The starting design is an 82-residue helical minibinder, modelled with its first and third helices lying against a bacterial ASCH domain-containing protein. All structures and binding outcomes here are computational predictions, not experimental measurements.

Target sequence: MVFAKRLRDGVQRGEITCSVRIWERPHVKVGGRYRMEEGSIEVDSIEPIGFPDITPELARESGFLGVLDLLKVAKHGRGDKIYLIRFHYVPTFKHAASKASALLRQARRIPRR

Starting design: GKEEQNKAMFRIGLRVLKKLDEIVGLDDFDEKYNALFAATMKEVKKVVAKMPPERAQSSVNVILLIFEEAKELRKAIEAAKQ

This is the structural model for those sequences.
Amino acid sequence: MVFAKRLRDGVQRGEITCSVRIWERPHVKVGGRYRMEEGSIEVDSIEPIGFPDITPELARESGFLGVLDLLKVAKHGRGDKIYLIRFHYVPTFKHAASKASALLRQARRIPRR
Amino acid sequence: GKEEQNKAMFRIGLRVLKKLDEIVGLDDFDEKYNALFAATMKEVKKVVAKMPPERAQSSVNVILLIFEEAKELRKAIEAAKQ
């Protein structure tokens, strides 16, 4: 789940907790974690919405000044269905798998480029 | 049905967004804006005619917000020129 660079600070601070996406089907799932910056986004809910649900309040919650700006970004999605994704940021991306992968790479492969 | 109405309104909104972006910096913005608004509202009226009144009003409001926000953007551009 990718965010425009100017939105990422607000997502990390917990100020932006939803996103409007244009898809044929959800590209994320509830409970899924998707890397962003040094942490992850965990999806809390996915809701199909209609055109009249695109309000100034929703735009502000998504980190946009208004409906125009929200639609400018959302229009880059591929599909004909509007999804409201709610989420929260997990600020530290820690997992033993990342360390284990690096160790396995060193043990099995020649030096990294 | 509802799904088709949502798709139609969304398509109108995106088309309006693109056209407003093309004209927002032009000297004849007001003329083009008014023509686009009139044409858009004529098309919107046809789509919302089959909606319940509350949903029709909410859908129209989103289109009106797009036009209003573009006009505010134009004002900001003009102010930056002093």

From helix 1, binder Asn6, Met9 and Phe10 gather around target Phe51, while Leu14 and Leu17 meet the target helix that includes Leu71 and the loop after it. Helix 3 runs from target Pro52, past Pro56, to Val67 and Leu68. Each mutant alters the binder and is compared with the baseline, the best design so far.

## Glutamate at 14

Q: Binder Leu14 rests against target Lys75. What does placing an acid there, p.Leu14Glu, do?

A: It is strongly disfavored by the calculation. Glu14 touches Lys75 without forming a salt bridge, and binder Phe10 loses target Phe51 and Ile82. The charge probably unsettles a largely nonpolar patch.

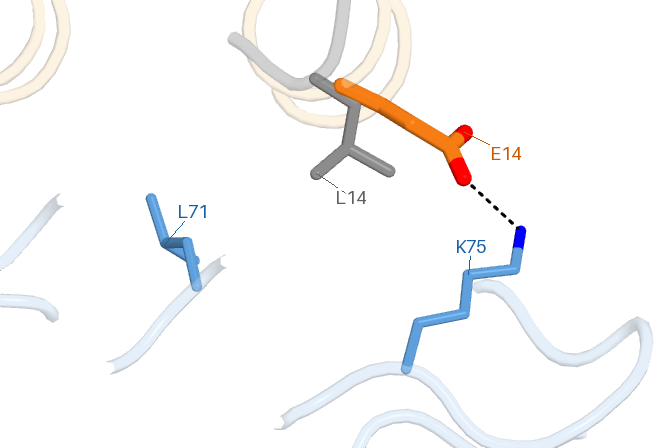
The p.Leu14Glu site, with the old side chain gray, the new one orange, and target Leu71 and Lys75 blue. Only one of the repeated predictions is pictured each time, with dashes for its possible hydrogen bonds; the text counts only contacts that most of the models share.

## Leucine at 9

Q: Binder Met9 lies on target Phe51. How does p.Met9Leu, one hydrophobic residue for another, fare?

A: The modelled interaction gets much weaker. Leu9 still meets Phe51, but binder Phe10 loses target Ile82 and binder Leu17 loses target Lys75. Branched leucine may seat the helix less well than flexible methionine.

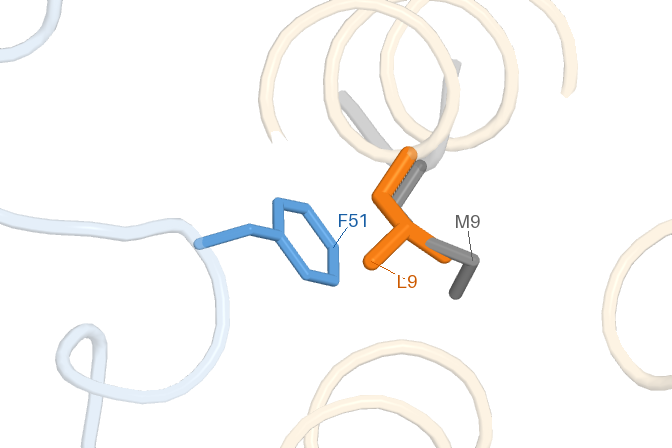
The p.Met9Leu mutation beside target Phe51.

## Tyrosine at 17

Q: Binder Leu17 sits among target Leu68, Leu71, Lys72 and Lys75. What follows from p.Leu17Tyr?

A: This mutant is expected to be a far weaker binder. It cannot be placed reliably on the target, perhaps because the ring is too large for the space.

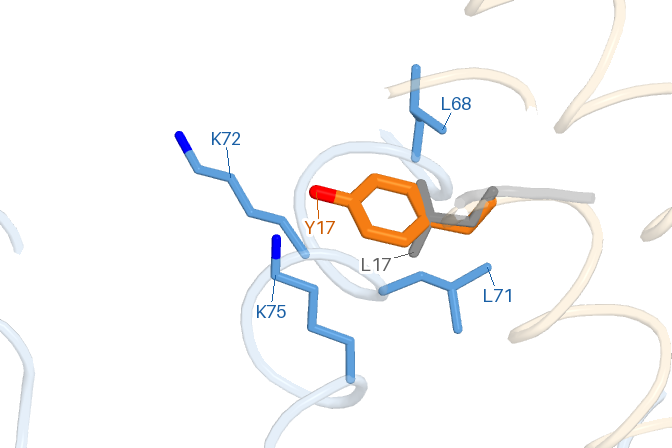
The p.Leu17Tyr mutation with target Leu68, Leu71, Lys72 and Lys75.

## Serine at 6

Q: Binder Asn6 touches target Gly50 and hydrogen-bonds to the Phe51 backbone. What happens with the shorter side chain of p.Asn6Ser?

A: It is predicted to diminish binding. Ser6 keeps the hydrogen bond but leaves Gly50, and binder Val62 loses target Ile54. Lost packing seems to outweigh a new salt bridge from binder Arg55 to target Asp53.

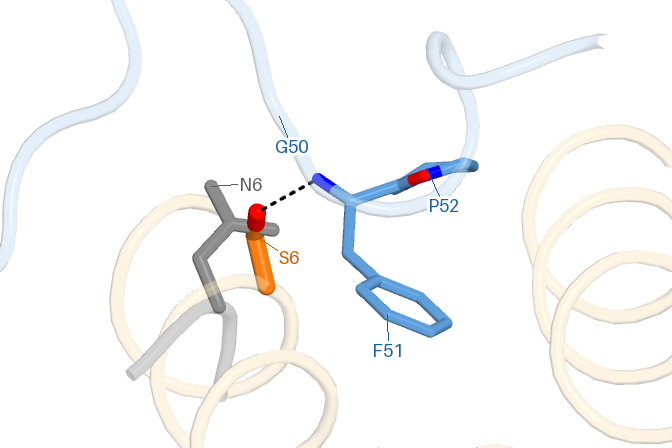
The p.Asn6Ser mutation near target Gly50, Phe51 and Pro52.

## Tyrosine at 10

Q: Binder Phe10 nestles against target Ile22, Phe51 and Ile82. What does adding a hydroxyl, p.Phe10Tyr, change?

A: The mutation is computed to be unfavorable. Tyr10 keeps Ile22 but trades Phe51 and Ile82 for target Asp80, which also pairs with binder Arg11. The hydroxyl plausibly draws the ring away from its hydrophobic partners.

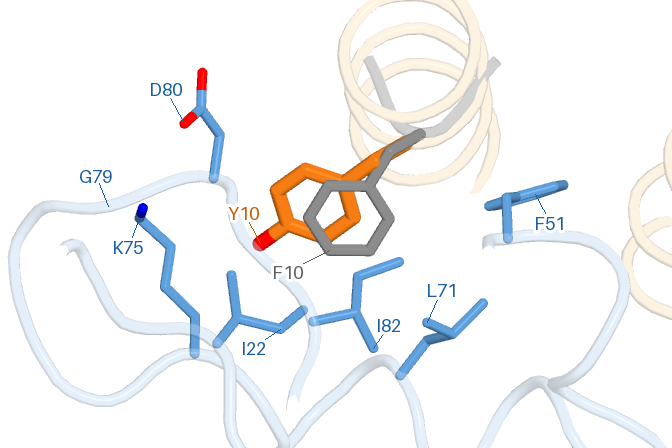
The p.Phe10Tyr mutation among target Ile22, Phe51, Asp80 and Ile82.

## Isoleucine at 69

Q: On helix 3, binder Glu69 lies along target Gly66, Val67 and Leu68, hydrogen-bonding to the backbone of Val67 and Leu68. What about p.Glu69Ile?

A: Predicted binding falls sharply, and no dependable bound arrangement emerges. Glutamate likely caps the exposed backbone amides at the start of the target helix, which isoleucine cannot do.

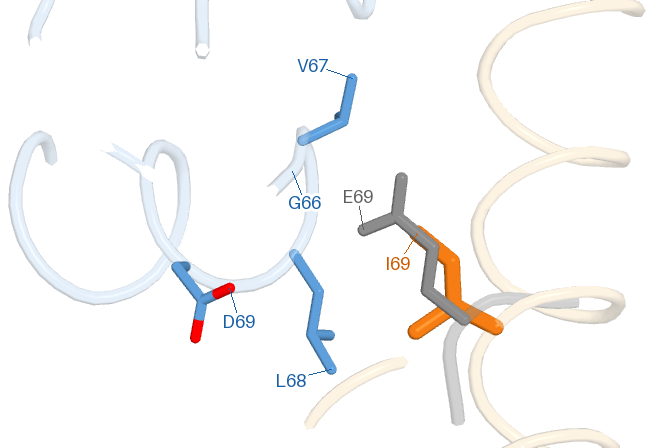
The p.Glu69Ile mutation facing target Gly66, Val67, Leu68 and Asp69.

## Arginine at 6

Q: Binder Asn6 fits against target Gly50 and the Phe51 backbone. How does the long, charged side chain of p.Asn6Arg compare?

A: The calculation heavily disfavors it and leaves the binder's placement uncertain. Arginine may be too long for so close an approach to the backbone. The starting design remains the baseline.

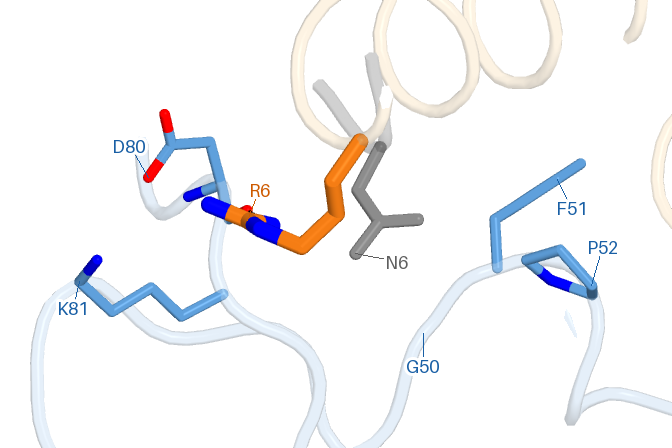
The p.Asn6Arg mutation with target Gly50, Phe51, Asp80 and Lys81.

## Valine at 17

Q: What happens when binder Leu17, contacting target Leu68, Leu71, Lys72 and Lys75, is shortened by p.Leu17Val?

A: The modelled interaction gets stronger, and this mutant becomes the baseline. Val17 gives up only Lys75, while binder Phe10 and Leu14 reach target Leu71 and binder Asp21 reaches target Lys72. A smaller side chain apparently lets helix 1 settle closer, consistent with tyrosine's poor showing.

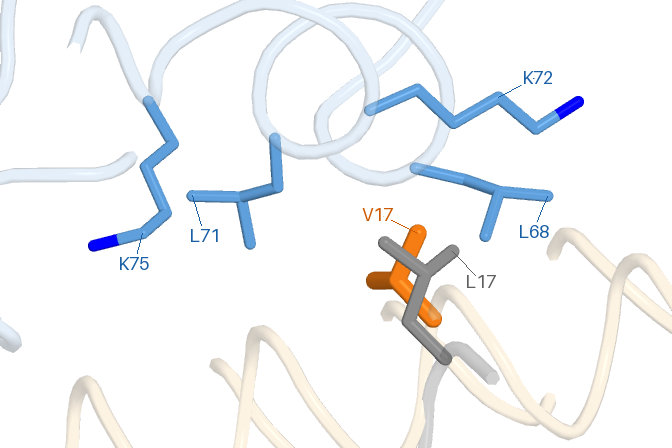
The p.Leu17Val mutation among target Leu68, Leu71, Lys72 and Lys75.

## Arginine at 58

Q: Binder Ser58, on helix 3, touches target Pro52. What is the effect of p.Ser58Arg?

A: Predicted binding is about the same, so serine stays. Arg58 keeps the Pro52 contact, hydrogen-bonds to its backbone and forms a salt bridge with target Asp53. The cost of ordering and desolvating arginine may cancel those gains.

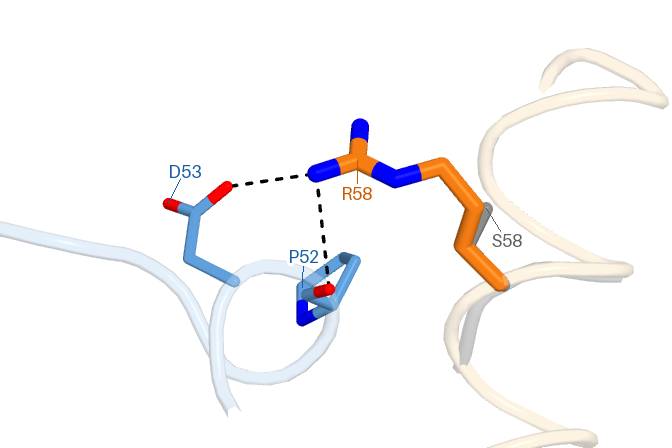
The p.Ser58Arg mutation beside target Pro52 and Asp53.

## Lysine at 9

Q: Binder Met9 leans on target Phe51. How does another long, unbranched chain, p.Met9Lys, behave there?

A: It is predicted to diminish binding greatly, and the complex has no trustworthy model. Flexibility alone seems insufficient: burying a charged amine beside this ring is probably costly.

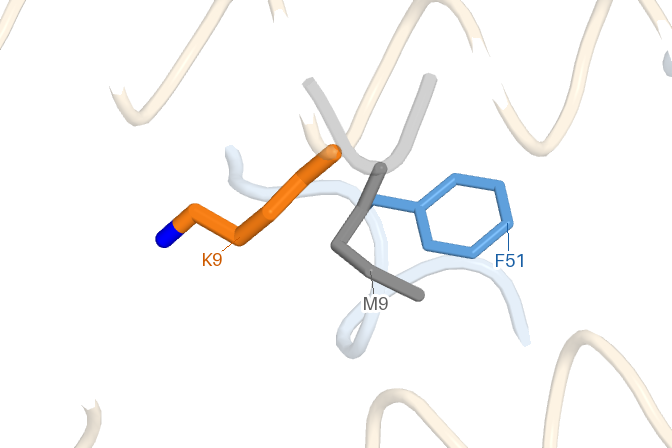
The p.Met9Lys mutation next to target Phe51.

## Alanine at 65

Q: Binder Leu65, on helix 3, meets target Pro56. What comes of trimming it to a methyl group with p.Leu65Ala?

A: The mutation is favored by the calculation and joins p.Leu17Val in the baseline. Ala65 still touches Pro56, binder Ile66 gains target Val67 and Leu68, and binder Leu20 also reaches Leu68. Less bulk may let this end of the interface close, although binder Phe10 loses target Leu71 and Ile82, and binder Asp21 loses target Lys72.

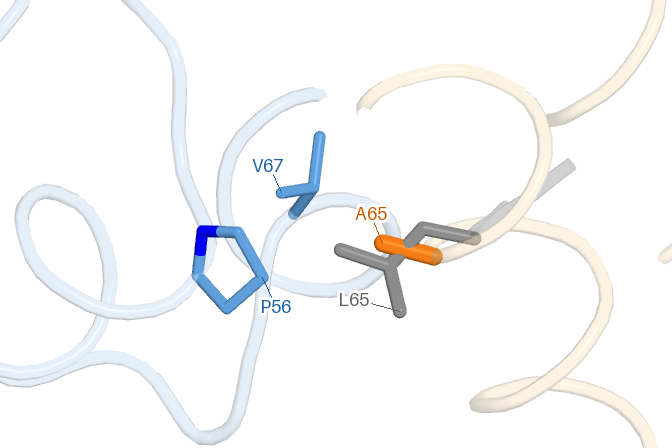
The p.Leu65Ala mutation with target Pro56 and Val67.

## Tyrosine at 10, with Val17 and Ala65

Q: Binder Phe10 now contacts target Ile22 and Phe51. What does p.Phe10Tyr do in this setting?

A: The modelled interaction is essentially unchanged, and phenylalanine stays. Tyr10 again touches target Ile22 and Asp80, while binder Asp21 regains target Lys72. The swap may cost less now because there is no Ile82 contact left to lose.

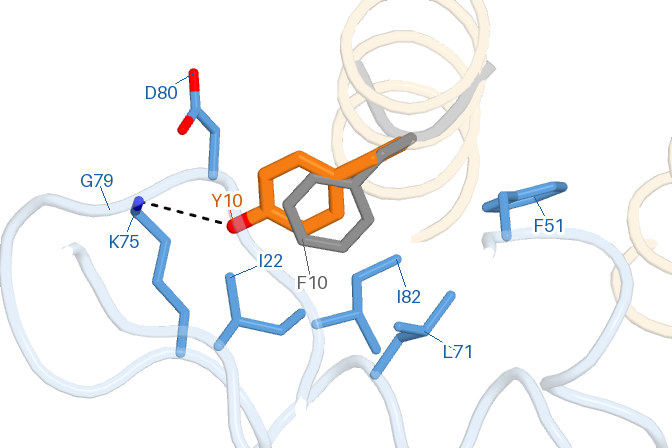
The p.Phe10Tyr mutation near target Ile22, Phe51, Asp80 and Ile82.

## Lysine at 69

Q: Binder Glu69 now hydrogen-bonds to the backbone of target Val67, Leu68 and Asp69. What does reversing its charge, p.Glu69Lys, do?

A: A much weaker binder is expected. Lys69 touches only Leu68, and the backbone hydrogen bonds disappear. Lysine's ammonium group cannot accept them, which supports the capping interpretation.

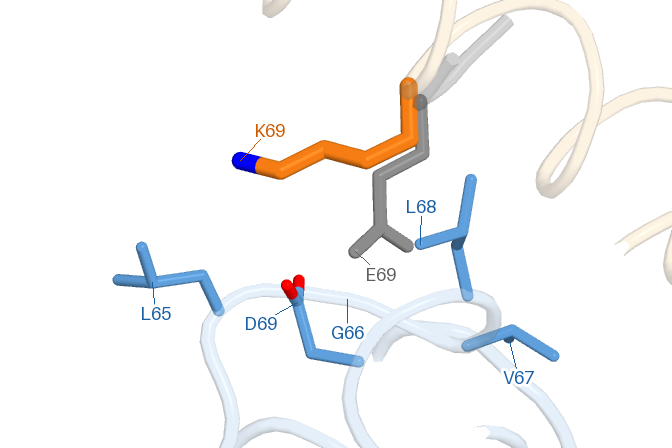
The p.Glu69Lys mutation facing target Gly66, Val67, Leu68 and Asp69.

## Histidine at 7

Q: Binder Lys7, on helix 1, forms a salt bridge with Asp80 in a target loop. How does p.Lys7His compare?

A: The calculation finds little difference, and lysine is retained. His7 touches Asp80 and hydrogen-bonds to it, while binder Glu3 loses a salt bridge to target Lys81. A hydrogen bond appears able to substitute for the charge pair at Asp80.

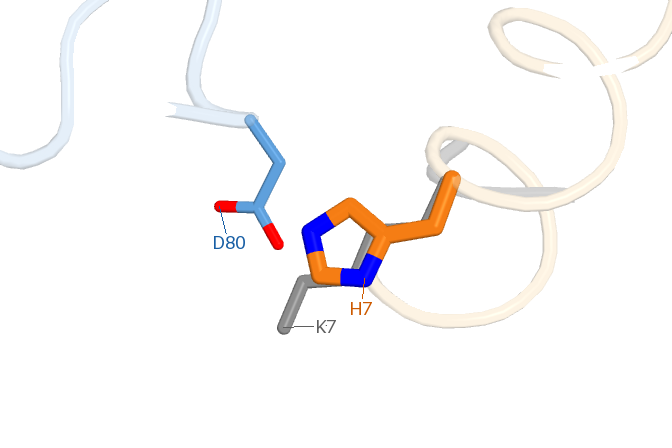
The p.Lys7His mutation beside target Asp80.

## Glutamine at 65

Q: Binder Ala65 sits against target Pro56. What happens with the longer, polar side chain of p.Ala65Gln?

A: The modelled interaction gets weaker. Gln65 adds target Val67, but binder Leu20 and Ile66 both lose target Leu68, and binder Glu69 loses its bond to the backbone of target Asp69. Like leucine, glutamine probably props the surfaces apart.

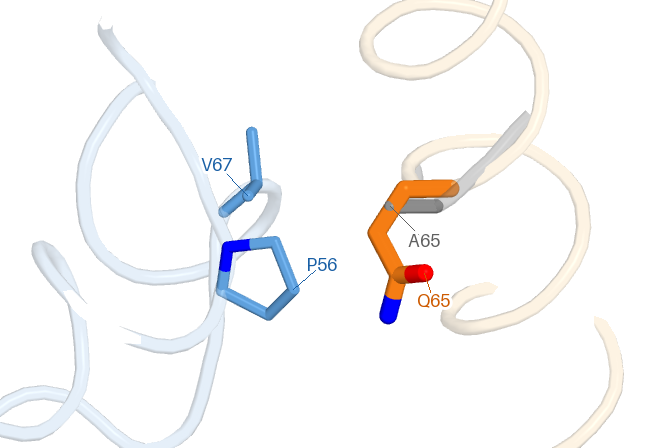
The p.Ala65Gln mutation near target Pro56 and Val67.

## Tyrosine at 13

Q: Binder Gly13, on helix 1, only grazes target Phe51. What does installing a ring with p.Gly13Tyr bring?

A: It is computed to be highly unfavorable. Tyr13 does contact Phe51, but binder Asn6 loses both target Gly50 and its hydrogen bond to the Phe51 backbone. The ring likely acts as a wedge under helix 1.

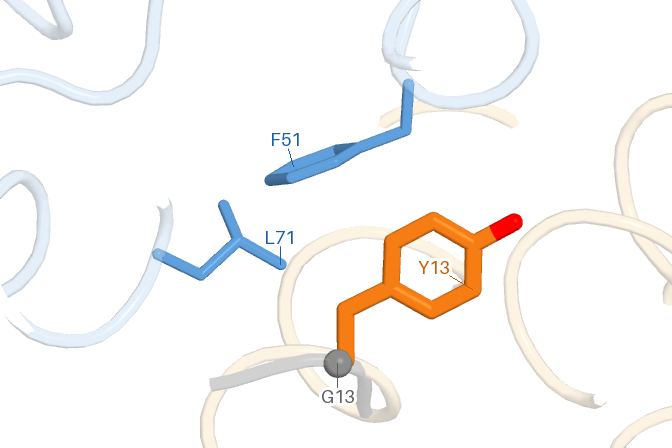
The p.Gly13Tyr mutation with target Phe51 and Leu71.

## Glutamine at 69

Q: Binder Glu69 engages the backbone of target Val67, Leu68 and Asp69. What if p.Glu69Gln makes it neutral?

A: Predicted binding holds roughly level, and glutamate stays. Gln69 preserves those hydrogen bonds and also bonds to the side chain of target Asp69. Set beside isoleucine and lysine, this suggests that an acceptor of suitable reach matters more than negative charge.

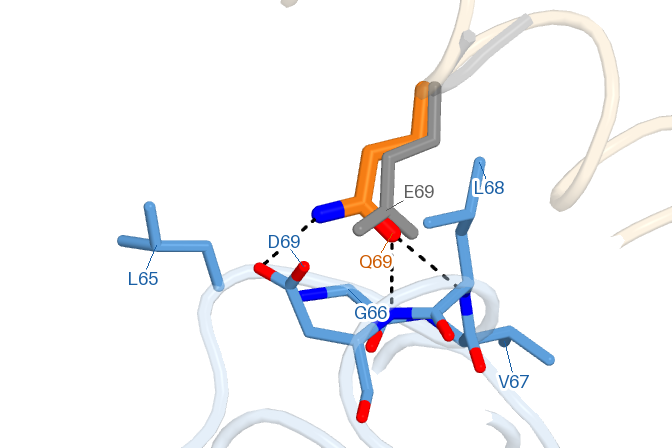
The p.Glu69Gln mutation facing target Gly66, Val67, Leu68 and Asp69.

## Isoleucine at 58

Q: Binder Ser58 adjoins target Pro52. How does a hydrophobic replacement, p.Ser58Ile, fare?

A: It is disfavored by the calculation. Ile58 still touches Pro52 and binder Phe10 regains target Ile82, but binder Lys7 loses its packing against target Asp80, and binder Glu3 its salt bridge to target Lys81. These distant shifts offer no clear explanation, and size alone is unlikely to be responsible, since arginine is tolerated.

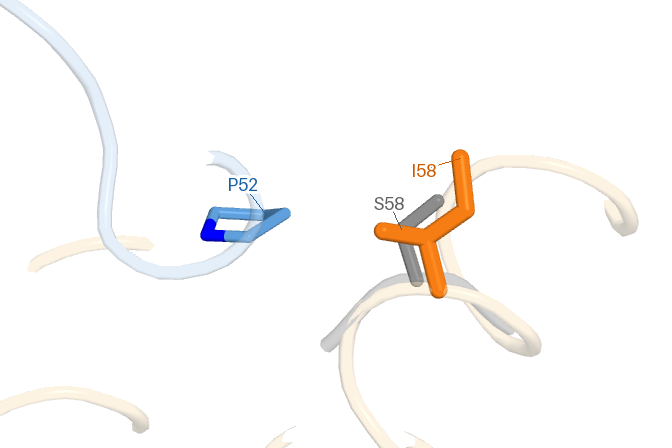
The p.Ser58Ile mutation beside target Pro52.

## Leucine at 10

Q: Binder Phe10 lies against target Ile22 and Phe51. What results from exchanging its ring for a branched chain, p.Phe10Leu?

A: The mutation is predicted to boost binding and enters the baseline. Leu10 keeps Ile22 and Phe51 and adds target Asp80 and Ile82. The more compact hydrophobic side chain seems to fit this hollow better than either ring.

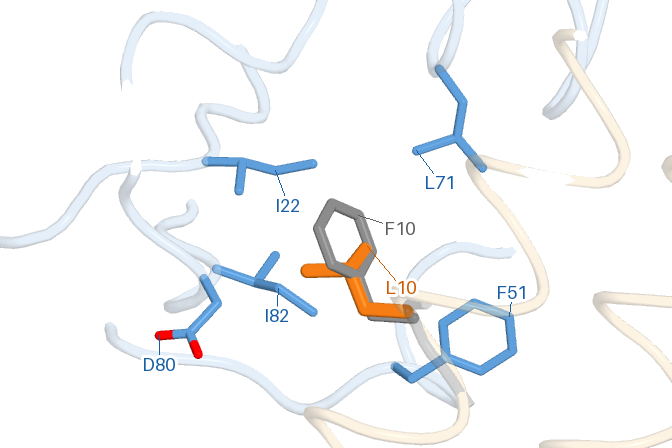
The p.Phe10Leu mutation among target Ile22, Phe51, Asp80 and Ile82.

## What the predictions favor

The best design overall carries p.Phe10Leu, p.Leu17Val and p.Leu65Ala. Its interface is modelled with confidence, and it is expected to be a far stronger binder than the start.

Final design: GKEEQNKAMLRIGLRVVKKLDEIVGLDDFDEKYNALFAATMKEVKKVVAKMPPERAQSSVNVILAIFEEAKELRKAIEAAKQ

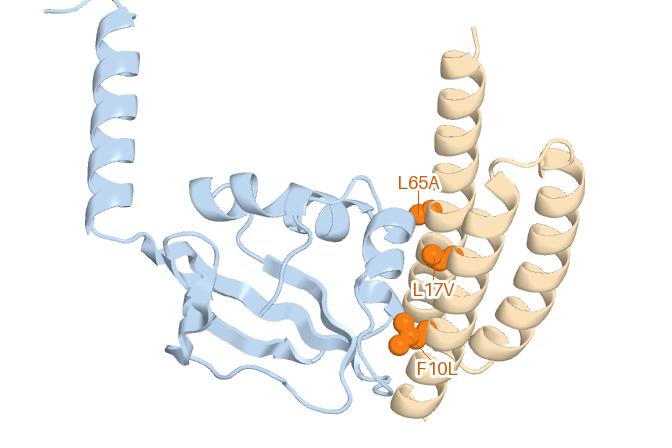
The whole final complex, with the target pale blue, the binder pale orange, and the side chains that differ from the start as orange spheres.

The predictions favor a close hydrophobic fit around target Phe51, supplied by flexible Met9, compact Leu10, Val62 and Ile63 of the binder. They prefer small nonpolar side chains where the surfaces approach: valine at binder position 17, against target Leu68 and Leu71, and alanine at 65, against target Pro56. Glycine at binder position 13 appears to leave needed room.

Polar anchors to the target backbone flank this patch. The calculation favors asparagine at binder position 6, and an acceptor, glutamate or glutamine, at 69. There is more latitude at the rim, where position 7 takes lysine or histidine and position 58 takes serine or arginine, though isoleucine there is disfavored.

The predictions argue against bulk at binder positions 13, 17 and 65, lysine or leucine at 9, an acid at 14, and replacements that disturb either backbone anchor. Tyrosine at 10 is neutral at best. Extra contacts from one side chain do not ensure stronger predicted binding, and they can come at the expense of its neighbours.